A tyrosine on one of the target's helices, with a leucine beside it and charged side chains all around, marks this site on a HEPN domain-containing protein from the Parcubacteria group. The binder is an 85-residue helical miniprotein. All structures and outcomes here come from computer modelling, not from experiment.

Target: MPKLDVPTKTINKSQYKNYLQKANEFFSAMRDAYLDEIWNAVALNAVHAAVSANDAFCTYHYGVRCVSPKHADAVKLLISLSKDEETKKNSTHLAWLINRKNLVEYEARLFTAKEAETATKHAERFLRWVKSKLS

Starting binder: MVTKEEFEEELEKAIKEIEKKQKEVADKGLKVLEEKGGFSKDDMEDFVTDIAVVKLVAEREFKKFFKFVAEKDGIDPENYLDPFK

Predicted complex (target, then binder):
């Protein structure tokens, strides 16, 4: 196993199914929040969907998951474990979600409708990509 | 009770919002064609996601419309919002 800067836990690869189920549940909650125009809930569920999808990916392919309290470490883990260009490209969806959540929390403000819609797009793209790698 | 005028006005609001989002997505796609002469794989994936957002907007707007009509007639809208869930 490569030397990692991110705290991880070894986990049975079959557990990826639980993380994928969580990702799908958060994605569904994100969609429901969008229908109700609850922009903060859209964005936060988008983040949780993407983080759970990342856990599914890392568990499926590498038998590890990120245990860091910092969501940004999930991006670091992803690109350190899978170094191909496709993973780097798709990791930007996860990174955008985490960075935007951190920015909005730092500014102590609400997510806008536009930010929530953008978050929805990034979550859909990332989850679709992860699912394509779990078959 | 909902009147004909109220029904038509609220339905038109919903259609207008959906058409606005459709136009945004269509204009973005046309701009890609004009600037690049075609869609890369990346452009297509963005376009697919944009279309998925149009579907969400349509679902949201018709939910609002059904709620409006149901509330005007004293009907609990929850019985009719997600018959297939």
């Amino acid at each position: 196993m490569p030397k990692l800067d991110v705290p991880t836990k070894t986990i049975n690869k079959s557990q990826y199914k639980n993380y994928l189920q969580k990702a799908n549940e958060f994605f569904s909650a994100m969609r429901d929040a969008y229908l109700d125009e609850i922009w903060n809930a859209v964005a936060l569920n988008a983040v949780h969907a993407a983080v759970s999808a990342n856990d599914a990916f890392c568990t499926y392919h590498y038998g590890v998951r990120c245990v860091s309290p910092k969501h940004a470490d999930a991006v670091k883990l992803l690109i350190s474990l899978s170094k191909d260009e496709e993973t780097k490209k798709n990791s930007t969806h996860l990174a955008w979600l985490i960075n935007r959540k951190n920015l909005v929390e730092y500014e102590a403000r609400l997510f806008t409708a536009k930010e929530a819609e953008t978050a929805t797009k990034h979550a859909e793209r990332f989850l679709r990509w992860v699912k394509s790698k779990l078959s | 009770m909902v009147t004909k005028e109220e029904f038509e006005e609220e339905l038109e609001k919903a259609i207008k919002e959906i058409e606005k989002k459709q136009k945004e997505v269509a204009d973005k796609g046309l701009k890609v064609l004009e600037e690049k002469g075609g869609f890369s794989k990346d452009d297509m994936e963005d376009f697919v996601t944009d279309i998925a957002v149009v579907k969400l907007v349509a679902e949201r707007e018709f939910k609002k419309f059904f709620k409006f009509v149901a509330e005007k007639d004293g009907i609990d809208p929850e019985n009719y919002l997600d018959p297939f869930k």

What happens with Leu56→Asp and Lys64→Asn? Both sit on the binder's second helix, where Leu56 rests against the target's Arg31 and Tyr34, and Lys64 forms a salt bridge with its Glu37.

Prediction: Binding is much weaker, and the model cannot place the binder reliably. Losing a hydrophobic contact, a charge pair or both could be responsible.

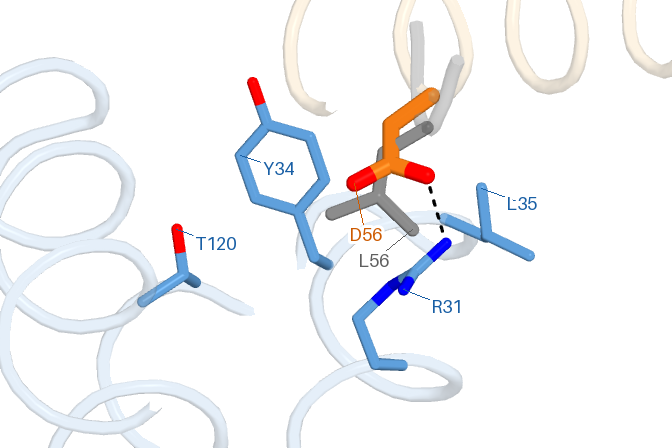
Leu56→Asp near Arg31, Tyr34, Leu35 and Thr120, with the old side chain gray, the new one orange and target residues blue. Each close-up shows one of several predicted models, with close polar atoms joined by dashes; some don't hold up in repeat predictions, and the text doesn't count them.

What about Asp42→Glu with Glu59→Met? Asp42 pairs with the target's Lys89 and Arg125, while Glu59 pairs with its Arg31 and touches Leu35.

Prediction: Binding is essentially unchanged, so the starting design stays. Glu42 preserves the charge and its salt bridges. Met59 keeps only the Leu35 contact, suggesting that the Arg31 pairing is dispensable.

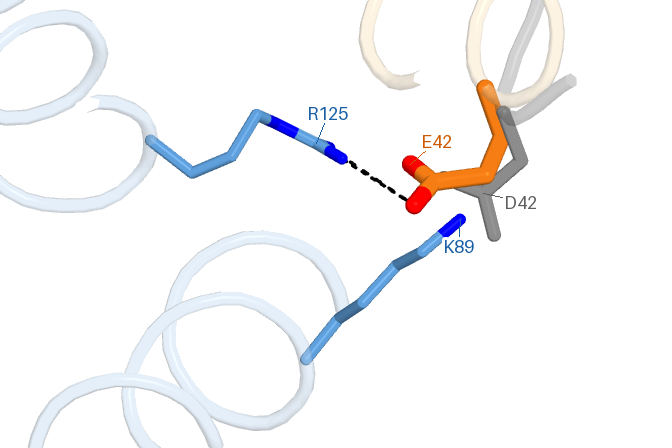
Asp42→Glu beside the target's Lys89 and Arg125.

How do Lys21→Tyr and Leu56→Gln fare? Lys21, on the first helix, pairs with the target's Glu117, and Leu56 meets its Arg31 and Tyr34.

Prediction: The calculation strongly disfavors them and finds no dependable arrangement. Polar glutamine may suit the tyrosine ring poorly, though the Lys21 charge goes too.

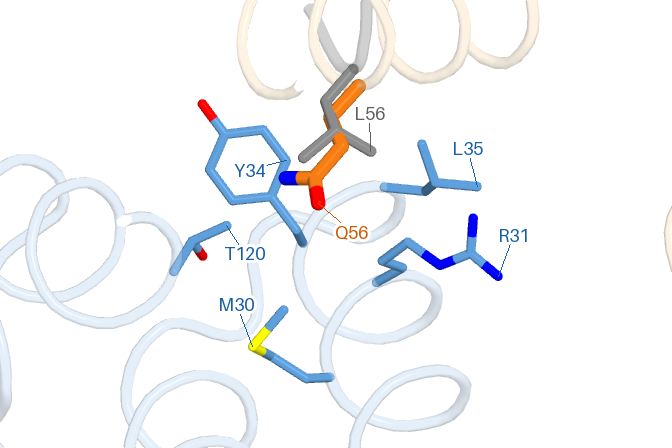
Leu56→Gln with the target's Met30, Arg31, Tyr34, Leu35 and Thr120.

What follows from Val53→Ser and Leu56→Ile? Val53 lies against the target's Glu117 and Lys121, one helical turn from Leu56 and its contact with Tyr34.

Prediction: This variant scores far below the start, and its placement is uncertain. Serine offers less nonpolar surface and isoleucine branches closer to the backbone, so either might spoil the fit.

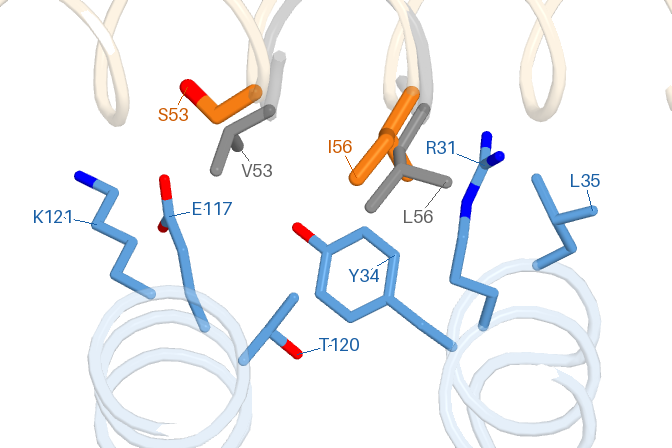
Val53→Ser and Leu56→Ile amid the target's Arg31, Tyr34, Leu35, Glu117, Thr120 and Lys121.

What do Asp46→Pro and Glu59→Gln do? The old acids pair with the target's Arg125 and Arg31, respectively.

Prediction: They are tolerated, without a gain, and are not kept. Pro46 only grazes Arg125, Gln59 only grazes Leu35, and the binder's Asp42 also loses its bridge to Arg125. These charge pairs apparently contribute little, although proline usually strains a helix as well.

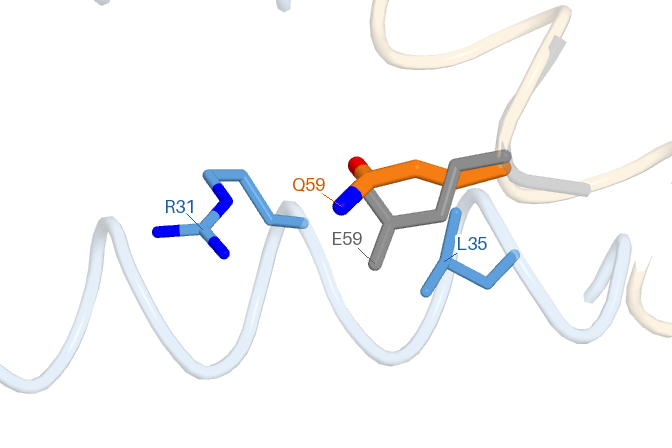
Glu59→Gln near the target's Arg31 and Leu35.

Where do Leu56→Met and Lys64→Tyr lead? Leu56 contacts the target's Arg31 and Tyr34, and Lys64 pairs with its Glu37.

Prediction: The result is a poorer predicted binder with no settled position. Methionine is hydrophobic too, so leucine's particular shape may matter, or the lost charge pair may be the cause.

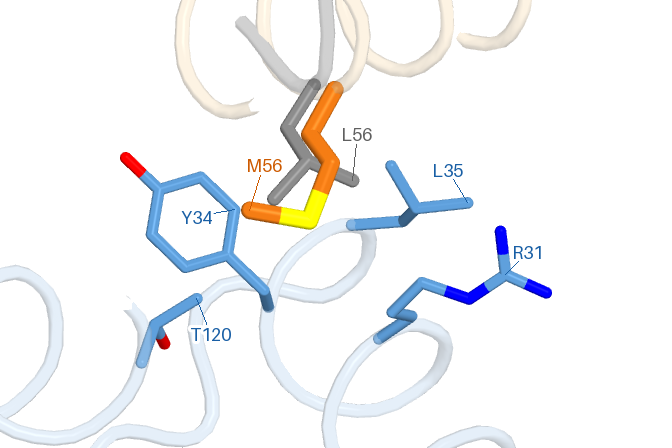
Leu56→Met among the target's Arg31, Tyr34, Leu35 and Thr120.

What comes of Val32→Thr and Val53→Phe? Val32, on the first helix, has no lasting contact with the target, whereas Val53 touches its Glu117 and Lys121.

Prediction: Binding is stronger, and this becomes the best design so far. Phe53 keeps valine's contacts and also reaches Tyr34 and Thr120, while the binder's Arg60 gains a hydrogen bond to Tyr34. The ring plausibly fills space between the target's helices. Thr32 makes no steady contact, but its share cannot be separated.

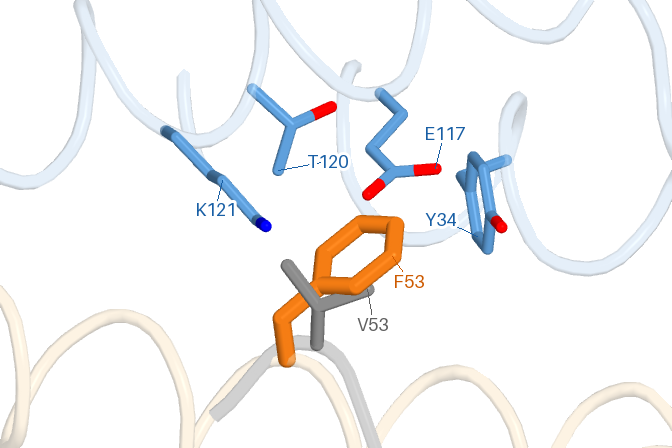
Val53→Phe with the target's Tyr34, Glu117, Thr120 and Lys121.

How does this design respond to Asp50→Glu and Leu56→Phe? Asp50 pairs with the target's Lys121, and Leu56 now lies against its Tyr34 and Leu35.

Prediction: The pair is highly damaging. Yet Glu50 retains the salt bridge and Phe56 adds Arg31 and Thr120, while the binder's Glu45 stops leaning on Arg125. The contacts do not readily explain so large a drop, though a second ring beside Phe53 might fit awkwardly.

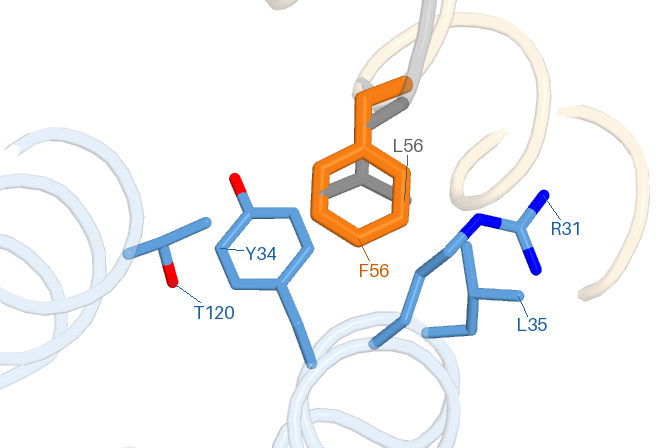
Leu56→Phe among the target's Arg31, Tyr34, Leu35 and Thr120.

What is the effect of Arg60→Met and Lys64→Leu? Both old residues form salt bridges with Glu37 in a target loop, and Arg60 also touches Leu35 and hydrogen-bonds to Tyr34.

Prediction: Binding is far weaker, with no trustworthy model of the complex. Glu37 probably needs a positive partner, which neither replacement supplies.

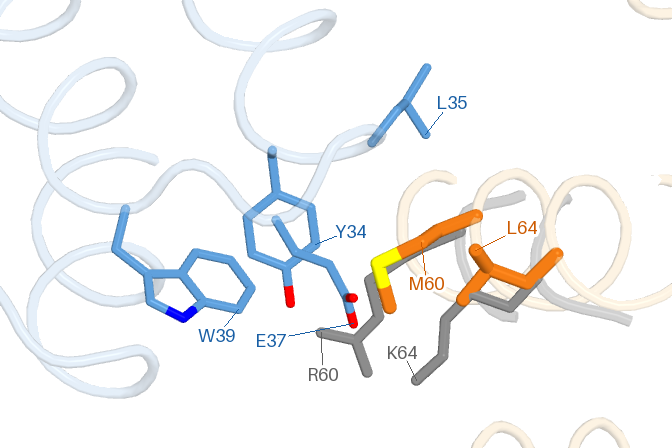
Arg60→Met and Lys64→Leu near the target's Tyr34, Leu35, Glu37 and Trp39.

And Arg60→Lys with Asn79→Leu? Arg60 engages the target's Tyr34, Leu35 and Glu37, while Asn79, on the third helix, has no regular contact.

Prediction: The calculation favors this pair, and both are carried forward. Lys60 gives up the hydrogen bond but keeps the salt bridge and the packing, and reaches the target's Trp39. Its slimmer tip may fit better here, although Leu79, still without steady contact, could help indirectly.

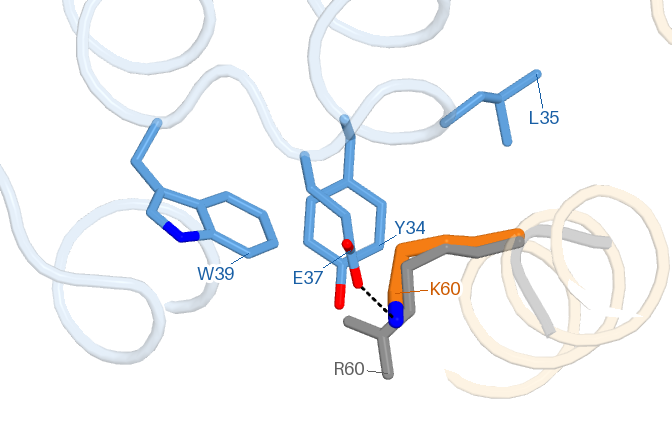
Arg60→Lys beside the target's Tyr34, Leu35, Glu37 and Trp39.

What happens with Thr49→Trp and Val57→Trp? Thr49 lies against the target's Lys121 and Arg125 and hydrogen-bonds to Glu124 and Arg128. Val57 touches its Tyr34.

Prediction: The variant falls far below the best design so far. Trp49 touches Glu124, Arg125 and Arg128 without those hydrogen bonds, and Trp57 scarcely meets Tyr34. The binder's Glu45 trades Arg128 for Lys89 and Arg125, suggesting that the added bulk shifts the helix.

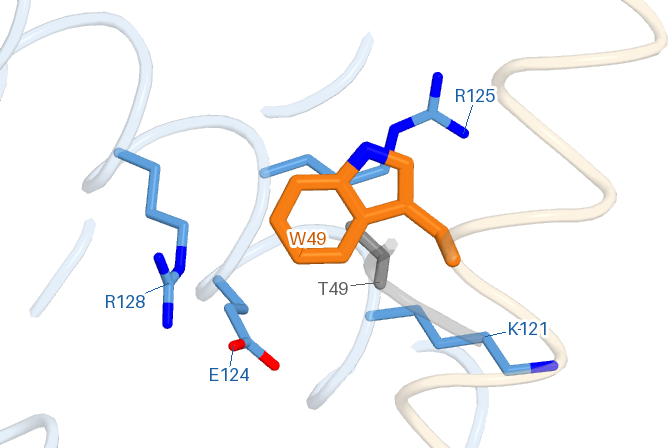
Thr49→Trp with the target's Lys121, Glu124, Arg125 and Arg128.

How do Lys21→Ala and Glu59→Leu compare? The old residues pair with the target's Glu117 and Arg31, respectively.

Prediction: Binding stays about level, and neither is adopted. Ala21 loses steady contact, Leu59 just brushes Leu35, and the binder's Thr49 drops its hydrogen bond to Glu124. Both salt bridges seem optional, which points toward position 56 as the trouble in the earlier Lys21→Tyr step.

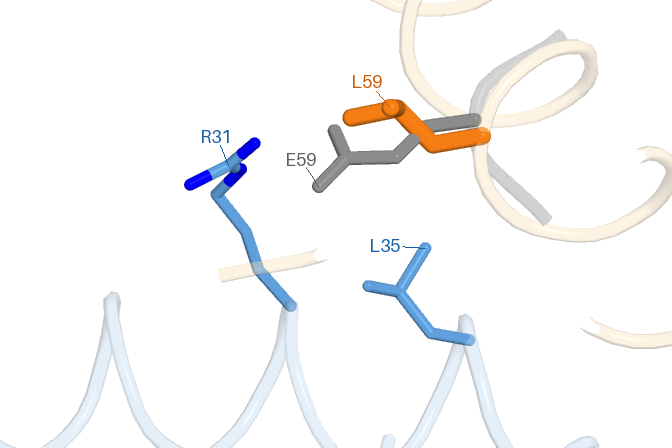
Glu59→Leu near the target's Arg31 and Leu35.

What about Glu45→Gln and Leu56→Glu? Glu45 holds the target's Arg128 through a salt bridge and a backbone hydrogen bond, while Leu56 rests on its Tyr34 and Leu35.

Prediction: This is a much poorer predicted binder, which the model cannot position with confidence. A charge against that nonpolar patch is a likely cost, though neutralizing Glu45 may add to it.

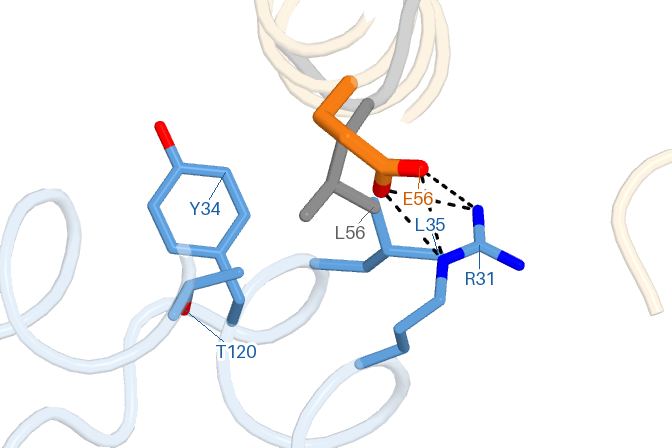
Leu56→Glu among the target's Arg31, Tyr34, Leu35 and Thr120.

What do Ala52→Glu and Glu59→Met bring? Ala52, on the second helix, has no consistent contact, and Glu59 meets the target's Arg31 and Leu35.

Prediction: The pair is advantageous and is kept. Glu52 reaches the target's Glu124, Met59 retains only Leu35, and the binder's Thr49 loses its hydrogen bond to Glu124. Met59 brought no gain alongside Glu42 earlier, hinting at a role for Glu52. Extra packing may help, but a contact between acids is an unconvincing explanation.

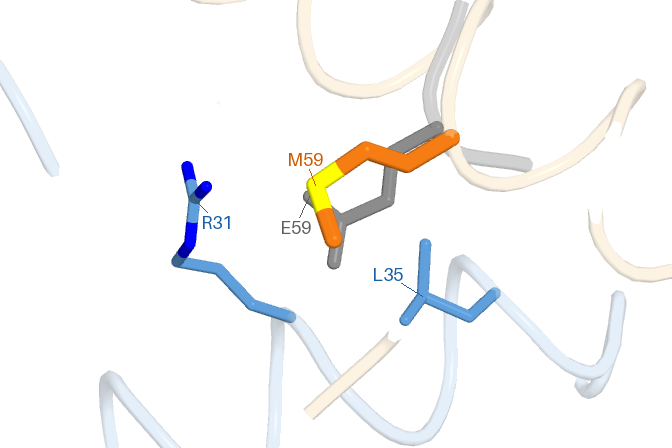
Glu59→Met beside the target's Arg31 and Leu35.

Where do Phe53→Lys and Val57→Lys leave the design? Both old residues touch the target's Tyr34, and Phe53 extends to its Glu117, Thr120 and Lys121.

Prediction: Binding is much weaker, and no reliable complex emerges. The lysines probably disrupt the hydrophobic center, and Lys53 could be repelled by the target's Lys121.

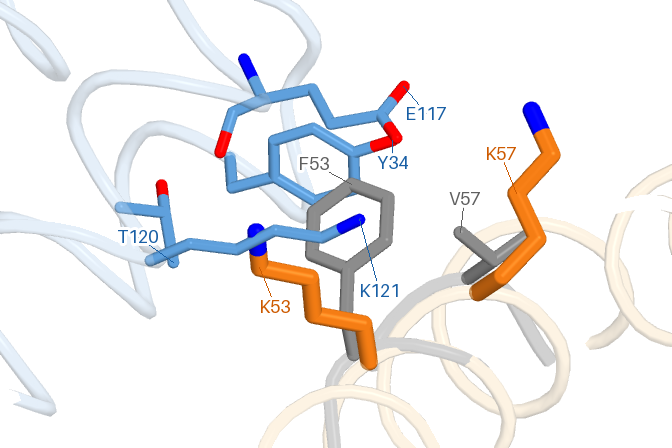
Phe53→Lys and Val57→Lys, laid onto the earlier design's pose, near the target's Tyr34, Glu117, Thr120 and Lys121.

How do Asp50→Asn and Lys63→Glu fare? Asp50 pairs with the target's Lys121, and Lys63 with its Asp36.

Prediction: The calculation disfavors them. Asn50 makes a hydrogen bond to Lys121 in place of the salt bridge, Glu63 hardly touches Leu35, and the binder's Lys60 leaves Trp39. Poorer charge matching is the likely reason, with either replacement possibly responsible.

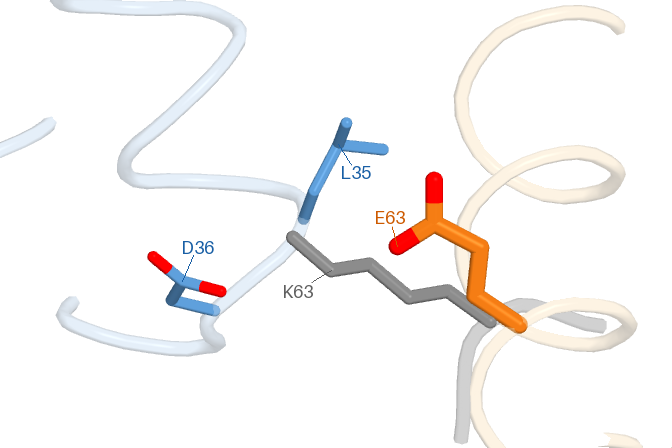
Lys63→Glu near the target's Leu35 and Asp36.

The best design overall carries Val32→Thr, Ala52→Glu, Val53→Phe, Glu59→Met, Arg60→Lys and Asn79→Leu. It has a confidently modelled interface and is a far better predicted binder than the start.

Final binder: MVTKEEFEEELEKAIKEIEKKQKEVADKGLKTLEEKGGFSKDDMEDFVTDIEFVKLVAMKEFKKFFKFVAEKDGIDPELYLDPFK

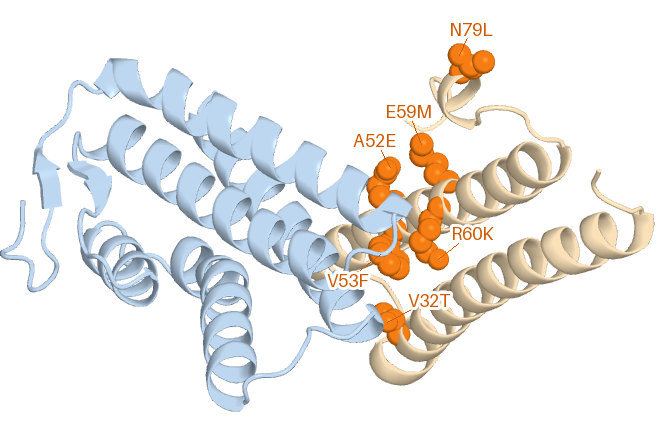
The final complex, with the target pale blue, the binder pale orange and the side chains that differ from the start as orange spheres.

What does this target want from a binder? The predictions favor a helix that presents Phe53, Leu56 and Val57 to the target's Tyr34. Position 53 suits an aromatic ring, while every variant that replaced Leu56 lost ground, even with another hydrophobic side chain. Replacements always came in pairs, so these individual preferences are inferences.

Around that center, the predictions favor positive side chains at binder positions 60, 63 and 64, facing the target's Asp36 and Glu37. At the other end, they favor acids at 42, 45 and 50 and a small hydrogen-bonding residue at 49, facing its Lys89, Lys121, Arg125 and Arg128. The best design also has glutamate at 52, while positions 21, 46 and 59 appear more forgiving. The calculations argue against polar or charged groups in the center, tryptophans at 49 and 57 together, and removing the positive charges that meet Glu37.